Interviewer: An arginine stands on one strand of our target, a RusA family crossover junction endodeoxyribonuclease from Sutterella, facing a nanobody's CDR3 loop.

The target is: MHIFVEGEPQGKARPRVVRGHAYTPQKTRDYERLIASTFKQAAFREGFKPIKGPVELTIIARFPVPKSYSKKRREACLRGCEQPTKKPDFDNIAKACGDSLNGLAYDDDSQIVKSTITKIYHQIPGIDVFITSYKPDDS

The starting nanobody is: EVQLVESGGGVVQPGGSLRLSCVASRILFSIFISAWYRQTPGNQRDWLATIFSKGKITYADSVKGRFTVSRDNAKNTVYLQMNSLRPEDTALYYCRDFNTDYWGQGTLVTVSS

Predicted structure:
């Protein structure tokens, strides 16, 4: 199944510890809720059944082109000649996606046995998330 | 402007095969991330497969084993080989460029029993 979540890609922020309690920052919670709600709507429409076995999670992270770039450079970025090399880090994006889909696409994100993340520049920032059953390549 | 042109649609009997083509222009094909979708009337477009610039391919579970994606960089073309076609595969088939979010106009596949 494929979903698109609008908004500049975000990574999982570290929980804050306040008076001995760990809290997830609200920006991270809001982003994870957006991923989850987007998934729920698509899953209901498509009749998606949670994956019981191994999962492959594939992500395209769409970054905005910096406003300081020239028109020529912006066009090159949008055609894929340049790749974004800035925060958030790829593993933090994957963690936010993986955590958001717990109990929805699968029981636990430990079922994710393969994950691929590609960062690209794009006019419409967001993340494309592809959720599929993992099957090892048959020899 | 990016341009994507799908072709190869037609009428086929159940169990038959078709090969769809998507010719891309005005794009650096070596970095091209493309996908195939299909749409039935009154429904959103359903994702079928994505092919990444380095050759990784991801298939939707509903078509894995029956559909194969390939690309020919020299021809700026992405292919969808569809085998063991079923009536439920009847749809308008689109190719998409993930880099620019451009869509082709679609090619109709009809599997009639």
């Amino acid at each position: 199944m494929h979903i698109f979540v609008e908004g500049e890609p975000q990574g999982k922020a570290r929980p804050r510890v306040v008076r001995g309690h760990a809290y997830t920052p609200q920006k991270t919670r809001d982003y994870e809720r957006l991923i989850a709600s987007t998934f729920k709507q698509a899953a209901f429409r498509e009749g998606f059944k949670p994956i019981k076995g191994p999962v492959e999670l594939t992500i395209i992270a769409r970054f905005p082109v910096p406003k300081s770039y020239s028109k020529k450079r912006r066009e090159a970025c949008l055609r894929g000649c340049e790749q974004p090399t800035k925060k958030p880090d790829f593993d933090n994006i994957a963690k936010a996606c993986g955590d958001s889909l717990n109990g929805l696409a699968y029981d636990d994100d430990s079922q994710i046995v393969k994950s691929t993340i590609t960062k690209i520049y794009h006019q419409i920032p967001g993340i494309d998330v592809f959720i599929t059953s993992y099957k090892p390549d048959d020899s | 402007e990016v341009q994507l042109v799908e072709s190869g649609g037609g009428v086929v009997q159940p169990g038959g095969s078709l090969r769809l083509s998507c010719v891309a222009s005005r794009i650096l094909f070596s970095i091209f991330i493309s996908a195939w979708y299909r749409q039935t009337p009154g429904n959103q477009r359903d994702w079928l497969a994505t092919i990444f610039s380095k050759g990784k391919i991801t298939y939707a579970d509903s078509v894995k084993g029956r559909f194969t994606v390939s690309r020919d960089n020299a021809k700026n073309t992405v292919y969808l080989q569809m085998n063991s076609l079923r009536p439920e595969d009847t749809a308008l088939y689109y190719c998409r460029d993930f880099n620019t979010d451009y869509w082709g106009q679609g090619t109709l596949v009809t599997v009639s029993s």

How should I read your answers?

Designer: Every structure and outcome is a computer prediction, with nothing measured at the bench. Each candidate is compared with the parent, the best design so far. Numbering runs sequentially along each chain, without an antibody scheme.

Interviewer: What does D101->N do? This CDR3 aspartate forms a salt bridge with that arginine, target R62, and rests against target H122.

Designer: The predicted effect is negative, and the binder has no reliable placement. Asparagine keeps the size but drops the charge, so the salt bridge probably matters.

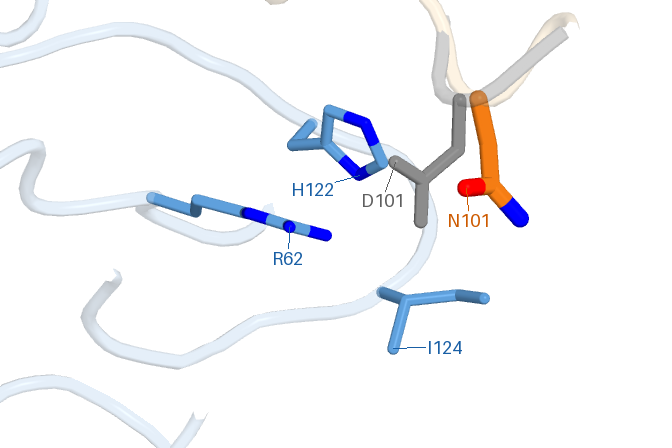
D101->N is shown by target R62, H122 and I124, with the old side chain gray, the new one orange and the target's residues blue. Throughout, dashed lines are the polar contacts of just the one model drawn; some don't hold up in repeat predictions, and the text doesn't count them.

Interviewer: And D101->S, at the same salt bridge?

Designer: Strongly negative, again without a trustworthy pose. Serine is both uncharged and shorter, which likely leaves R62 without a partner.

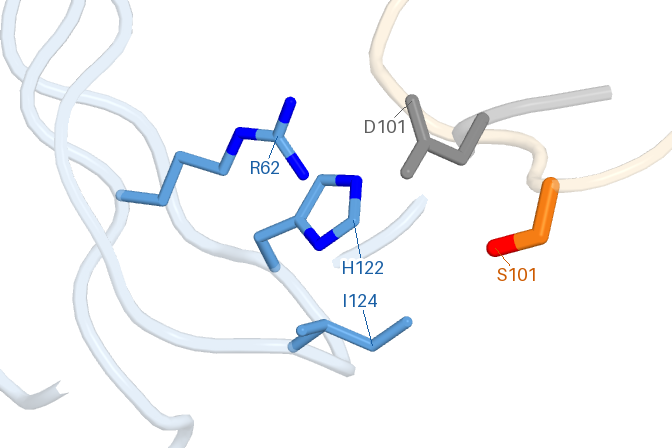
D101->S is laid onto the parent's pose, near target R62, H122 and I124.

Interviewer: F98->T changes a CDR3 phenylalanine that lies against target H2, I60, D128 and F130, while its backbone hydrogen-bonds to H122.

Designer: That has a large negative effect, and the prediction settles on no clear arrangement. Threonine presumably cannot cover the surface that the ring spans across these strands.

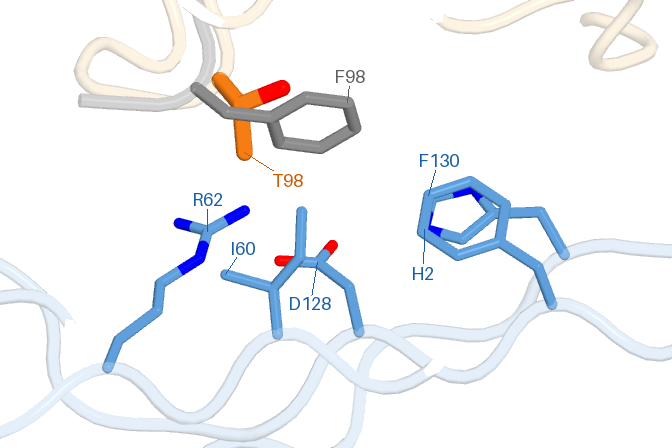
F98->T is shown with target H2, I60, R62, D128 and F130.

Interviewer: What about T58->N in CDR2? The binder's threonine only grazes target E56, T132 and the target's own T58.

Designer: The effect is negative, with the pose left uncertain. A polar amide may be a poor match for this spot beside target F130.

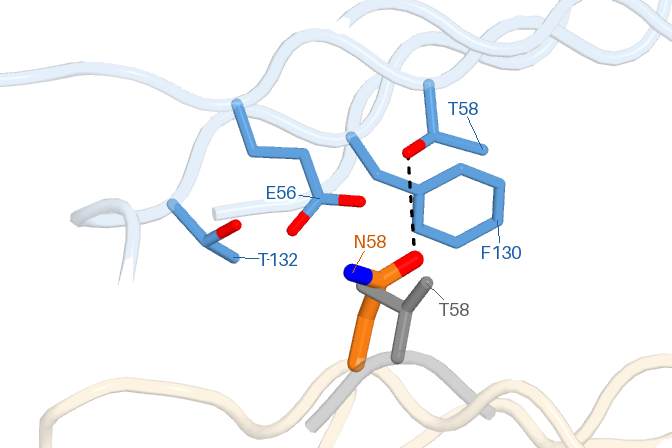
The binder's T58->N is shown with target E56, T58, F130 and T132.

Interviewer: And T58->I, at that same lightly touching position?

Designer: The predicted effect is strongly positive, and this candidate becomes the parent. Isoleucine packs against target T58 and F130, while binder K56 trades packing on target T116 for a hydrogen bond to it. Isoleucine branches like threonine but is larger and wholly nonpolar, so it probably fills an underused space.

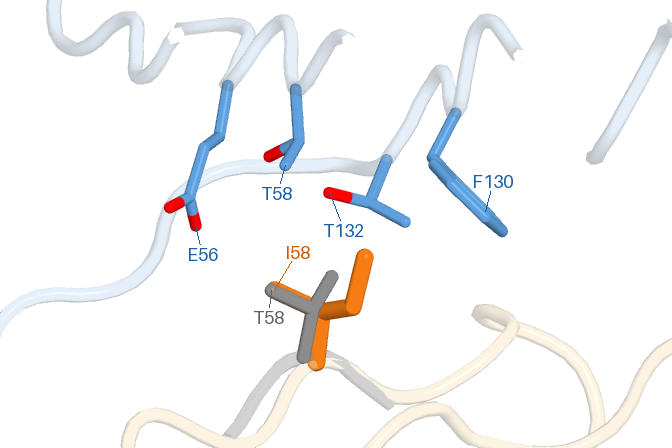
The binder's T58->I is shown among target E56, T58, F130 and T132.

Interviewer: How does D101->E fare? In this parent, the aspartate pairs with target R62 and both touches and hydrogen-bonds to H122.

Designer: It comes out about neutral, so the parent stays. Glutamate keeps all those contacts, suggesting that charge matters more than exact length.

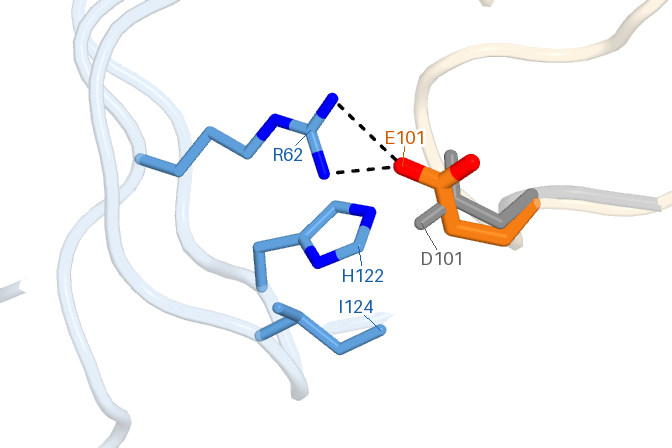
D101->E is shown beside target R62, H122 and I124.

Interviewer: D101->K reverses the charge facing target R62 and H122. What follows?

Designer: A negative effect. Lysine finds no lasting partner, plausibly because R62 repels it. Binder R96 moves away from R62, binder F98 loses target H2, and binder F29 gains contact with target R79, so the pose appears to shift.

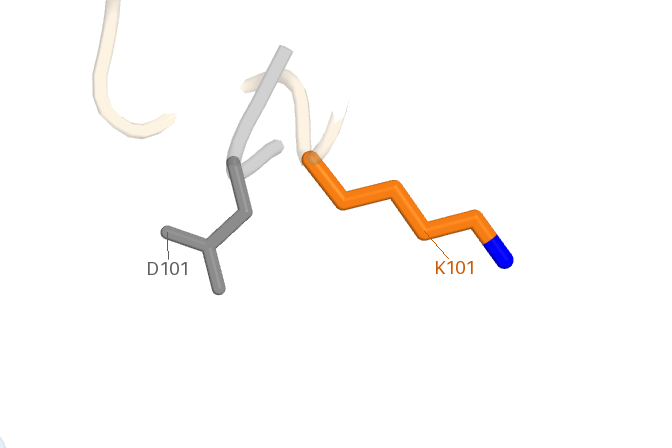
D101->K is shown with the parent laid onto the new pose, where no target residue is close enough to draw.

Interviewer: Take I33->K, in CDR1, where the isoleucine sits against target I60.

Designer: The prediction is sharply negative and gives no dependable pose. Pressing a charged group against a hydrocarbon side chain likely costs it water without offering a partner in return.

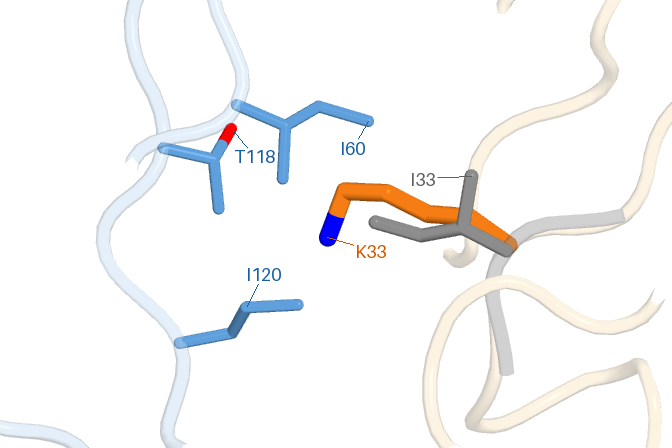
I33->K is shown with target I60, T118 and I120.

Interviewer: What of D101->G, removing the side chain that meets target R62 and H122?

Designer: Its effect is negative. Glycine only brushes H122, and in CDR1, F32 loses target R79 and I33 loses target I60. The salt bridge may help seat the binder beyond CDR3 itself.

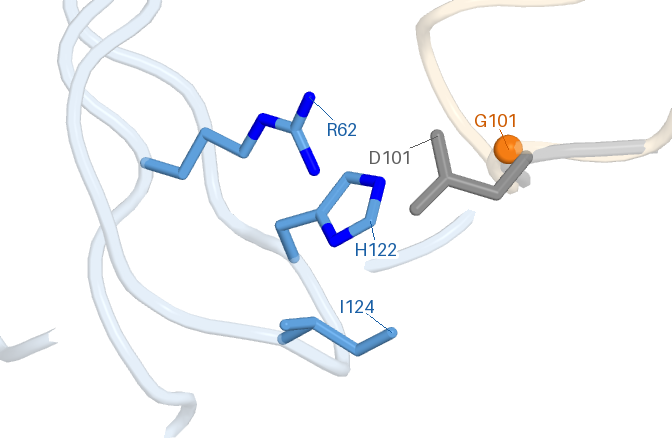
D101->G is shown near target R62, H122 and I124.

Interviewer: F52->P replaces a CDR2 ring that lies on target T58 and I60.

Designer: That counts as negative. Proline makes no stable contact, and binder K56 loses its hydrogen bond to target T116, although binder T50 now meets target F130. The lost aromatic surface, proline's backbone constraint, or both could be responsible.

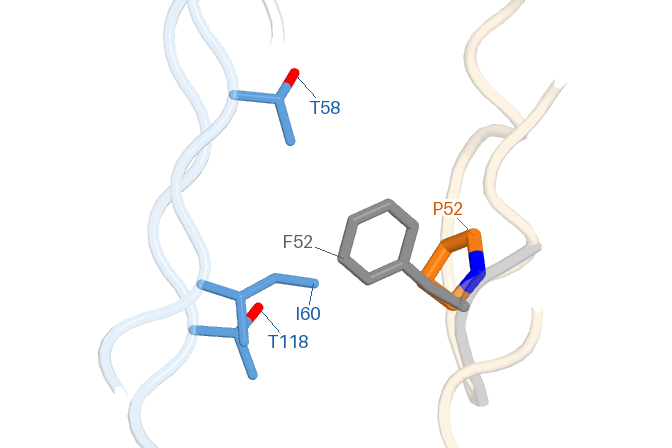
F52->P is shown with target T58, I60 and T118.

Interviewer: And R96->Q? This CDR3 arginine sits close to target R62, a like charge.

Designer: The predicted effect is negative. Glutamine has no persistent target contact, binder F98 loses target H2, and binder D101 loses its hydrogen bond to target H122. Repulsion alone would suggest the opposite outcome, so the arginine may help shape CDR3.

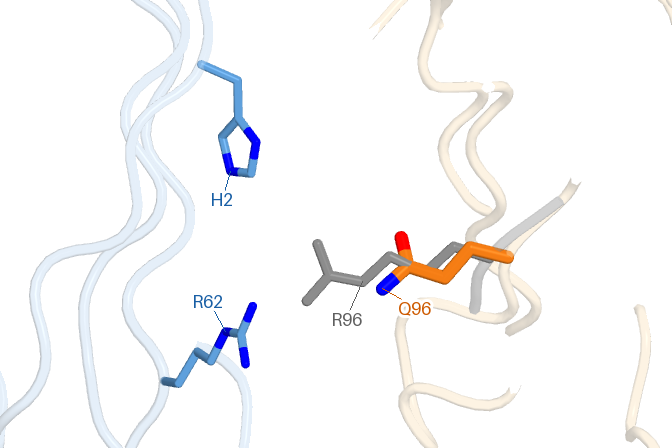
R96->Q is shown near target H2 and R62.

Interviewer: What does I58->L do to the binder's packing on target T58 and F130?

Designer: The change has a negative effect. Leucine touches the same residues, though binder D101 loses its hydrogen bond to target H122. The local contacts don't explain this; perhaps isoleucine's branching fits more closely.

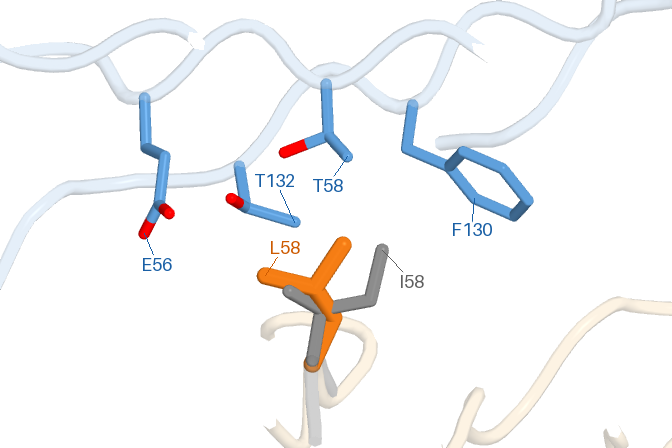
I58->L is shown among target E56, T58, F130 and T132.

Interviewer: Consider T100->L, in CDR3, where threonine just skims target H122.

Designer: A large positive effect is predicted, making this the parent, with I58 retained. Leucine packs against L78 on a target helix, and binder R26 gains a backbone hydrogen bond to target R79. The longer nonpolar side chain seems to reach a hydrophobic surface that threonine misses.

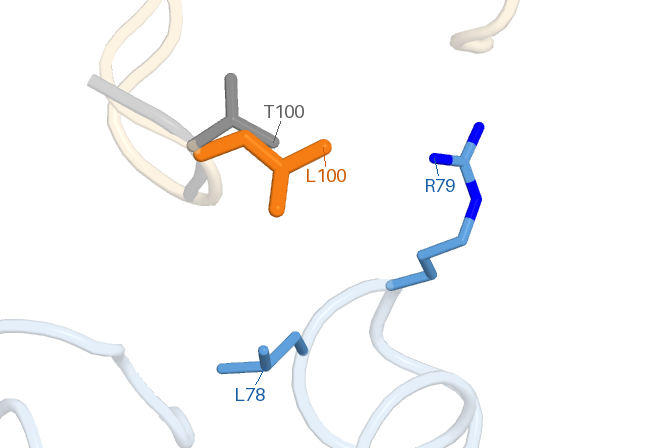
T100->L is shown beside target L78 and R79.

Interviewer: How does D101->E behave in this parent, where aspartate bridges to target R62 and hydrogen-bonds to H122?

Designer: Essentially neutral, so aspartate is kept. Glutamate preserves both interactions and adds packing on H122, but the shared acidic group appears to be what counts.

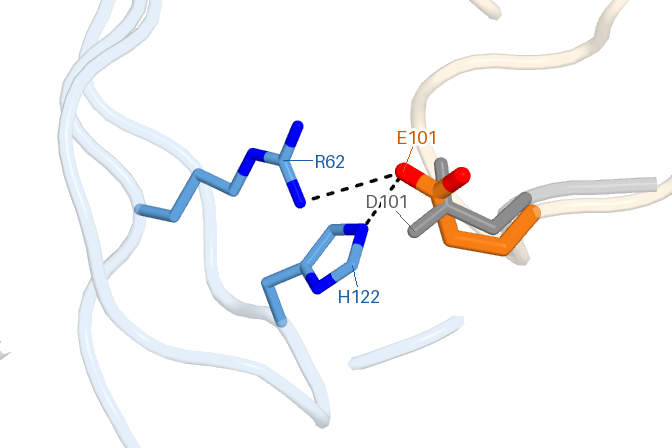
D101->E is shown with target R62 and H122.

Interviewer: And D101->S, against those same partners?

Designer: Here the effect is negative. Serine keeps a hydrogen bond to target H122 but loses the salt bridge, so that bond apparently cannot stand in for the charge.

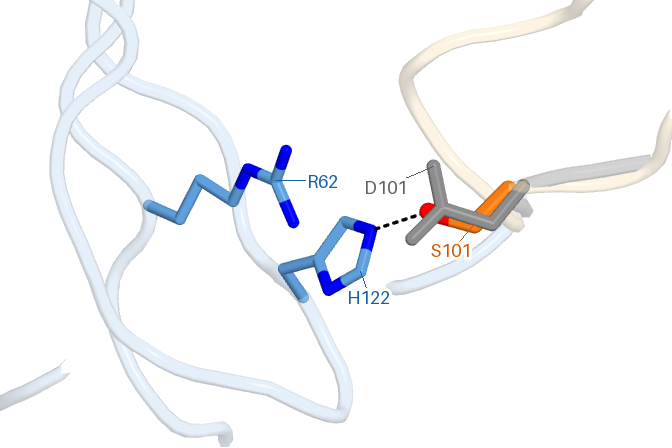
D101->S is shown with target R62 and H122.

Interviewer: F98->Y adds a hydroxyl to the ring lying on target H2, I60, D128 and F130, with its backbone bonded to H122.

Designer: The predicted effect is negative. Tyrosine keeps I60, F130 and the backbone bond but loses H2 and D128, and binder D101 loses its salt bridge to target R62. The hydroxyl may not fit without displacing the loop.

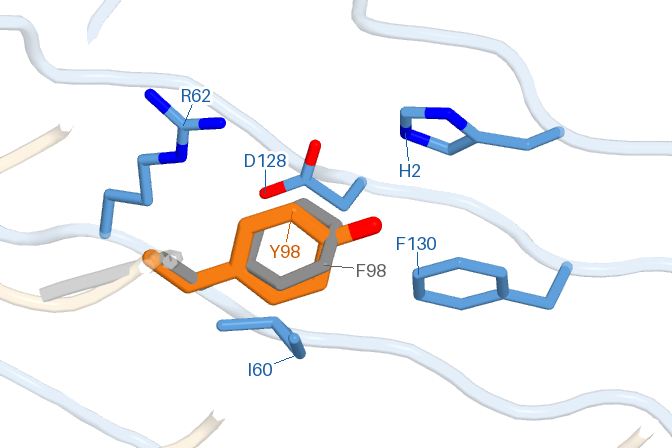
F98->Y is shown among target H2, I60, R62, D128 and F130.

Interviewer: Which design comes out best overall?

Designer: The one carrying T58->I/T100->L. Its predicted effect relative to the start is strongly positive, and its interface is modelled with confidence.

Its sequence is: EVQLVESGGGVVQPGGSLRLSCVASRILFSIFISAWYRQTPGNQRDWLATIFSKGKIIYADSVKGRFTVSRDNAKNTVYLQMNSLRPEDTALYYCRDFNLDYWGQGTLVTVSS

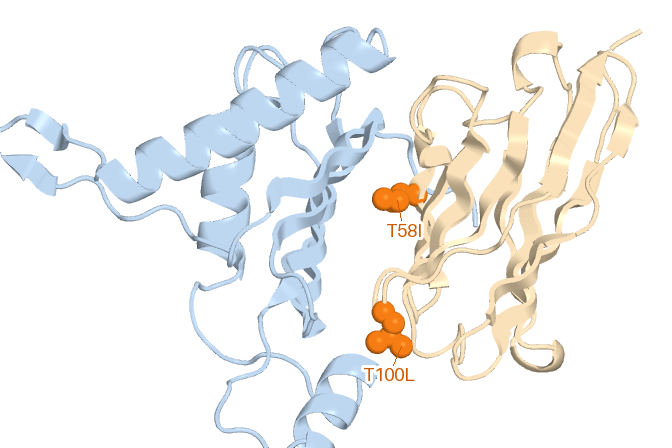
The whole final complex shows the target in pale blue and the binder in pale orange, with side chains that differ from the start as orange spheres.

Interviewer: So what does this target want from a binder?

Designer: The predictions favor nonpolar cover over the target's strands around T58, I60 and F130, supplied by binder I33, F52, I58 and F98. They also favor leucine at binder position 100, reaching target L78, and either aspartate or glutamate at 101, facing target R62. Binder R96 is worth keeping despite the nearby like charge. Framework residues W47, Y37, Q44, D61 and K64 also contact the target in the model, but no candidate tests them.

The predictions disfavor an uncharged or positive residue at binder position 101, lysine at 33, proline at 52, and small or polar replacements in the nonpolar patch. Shape appears to matter too: even leucine for isoleucine at 58, or tyrosine for phenylalanine at 98, has a negative predicted effect.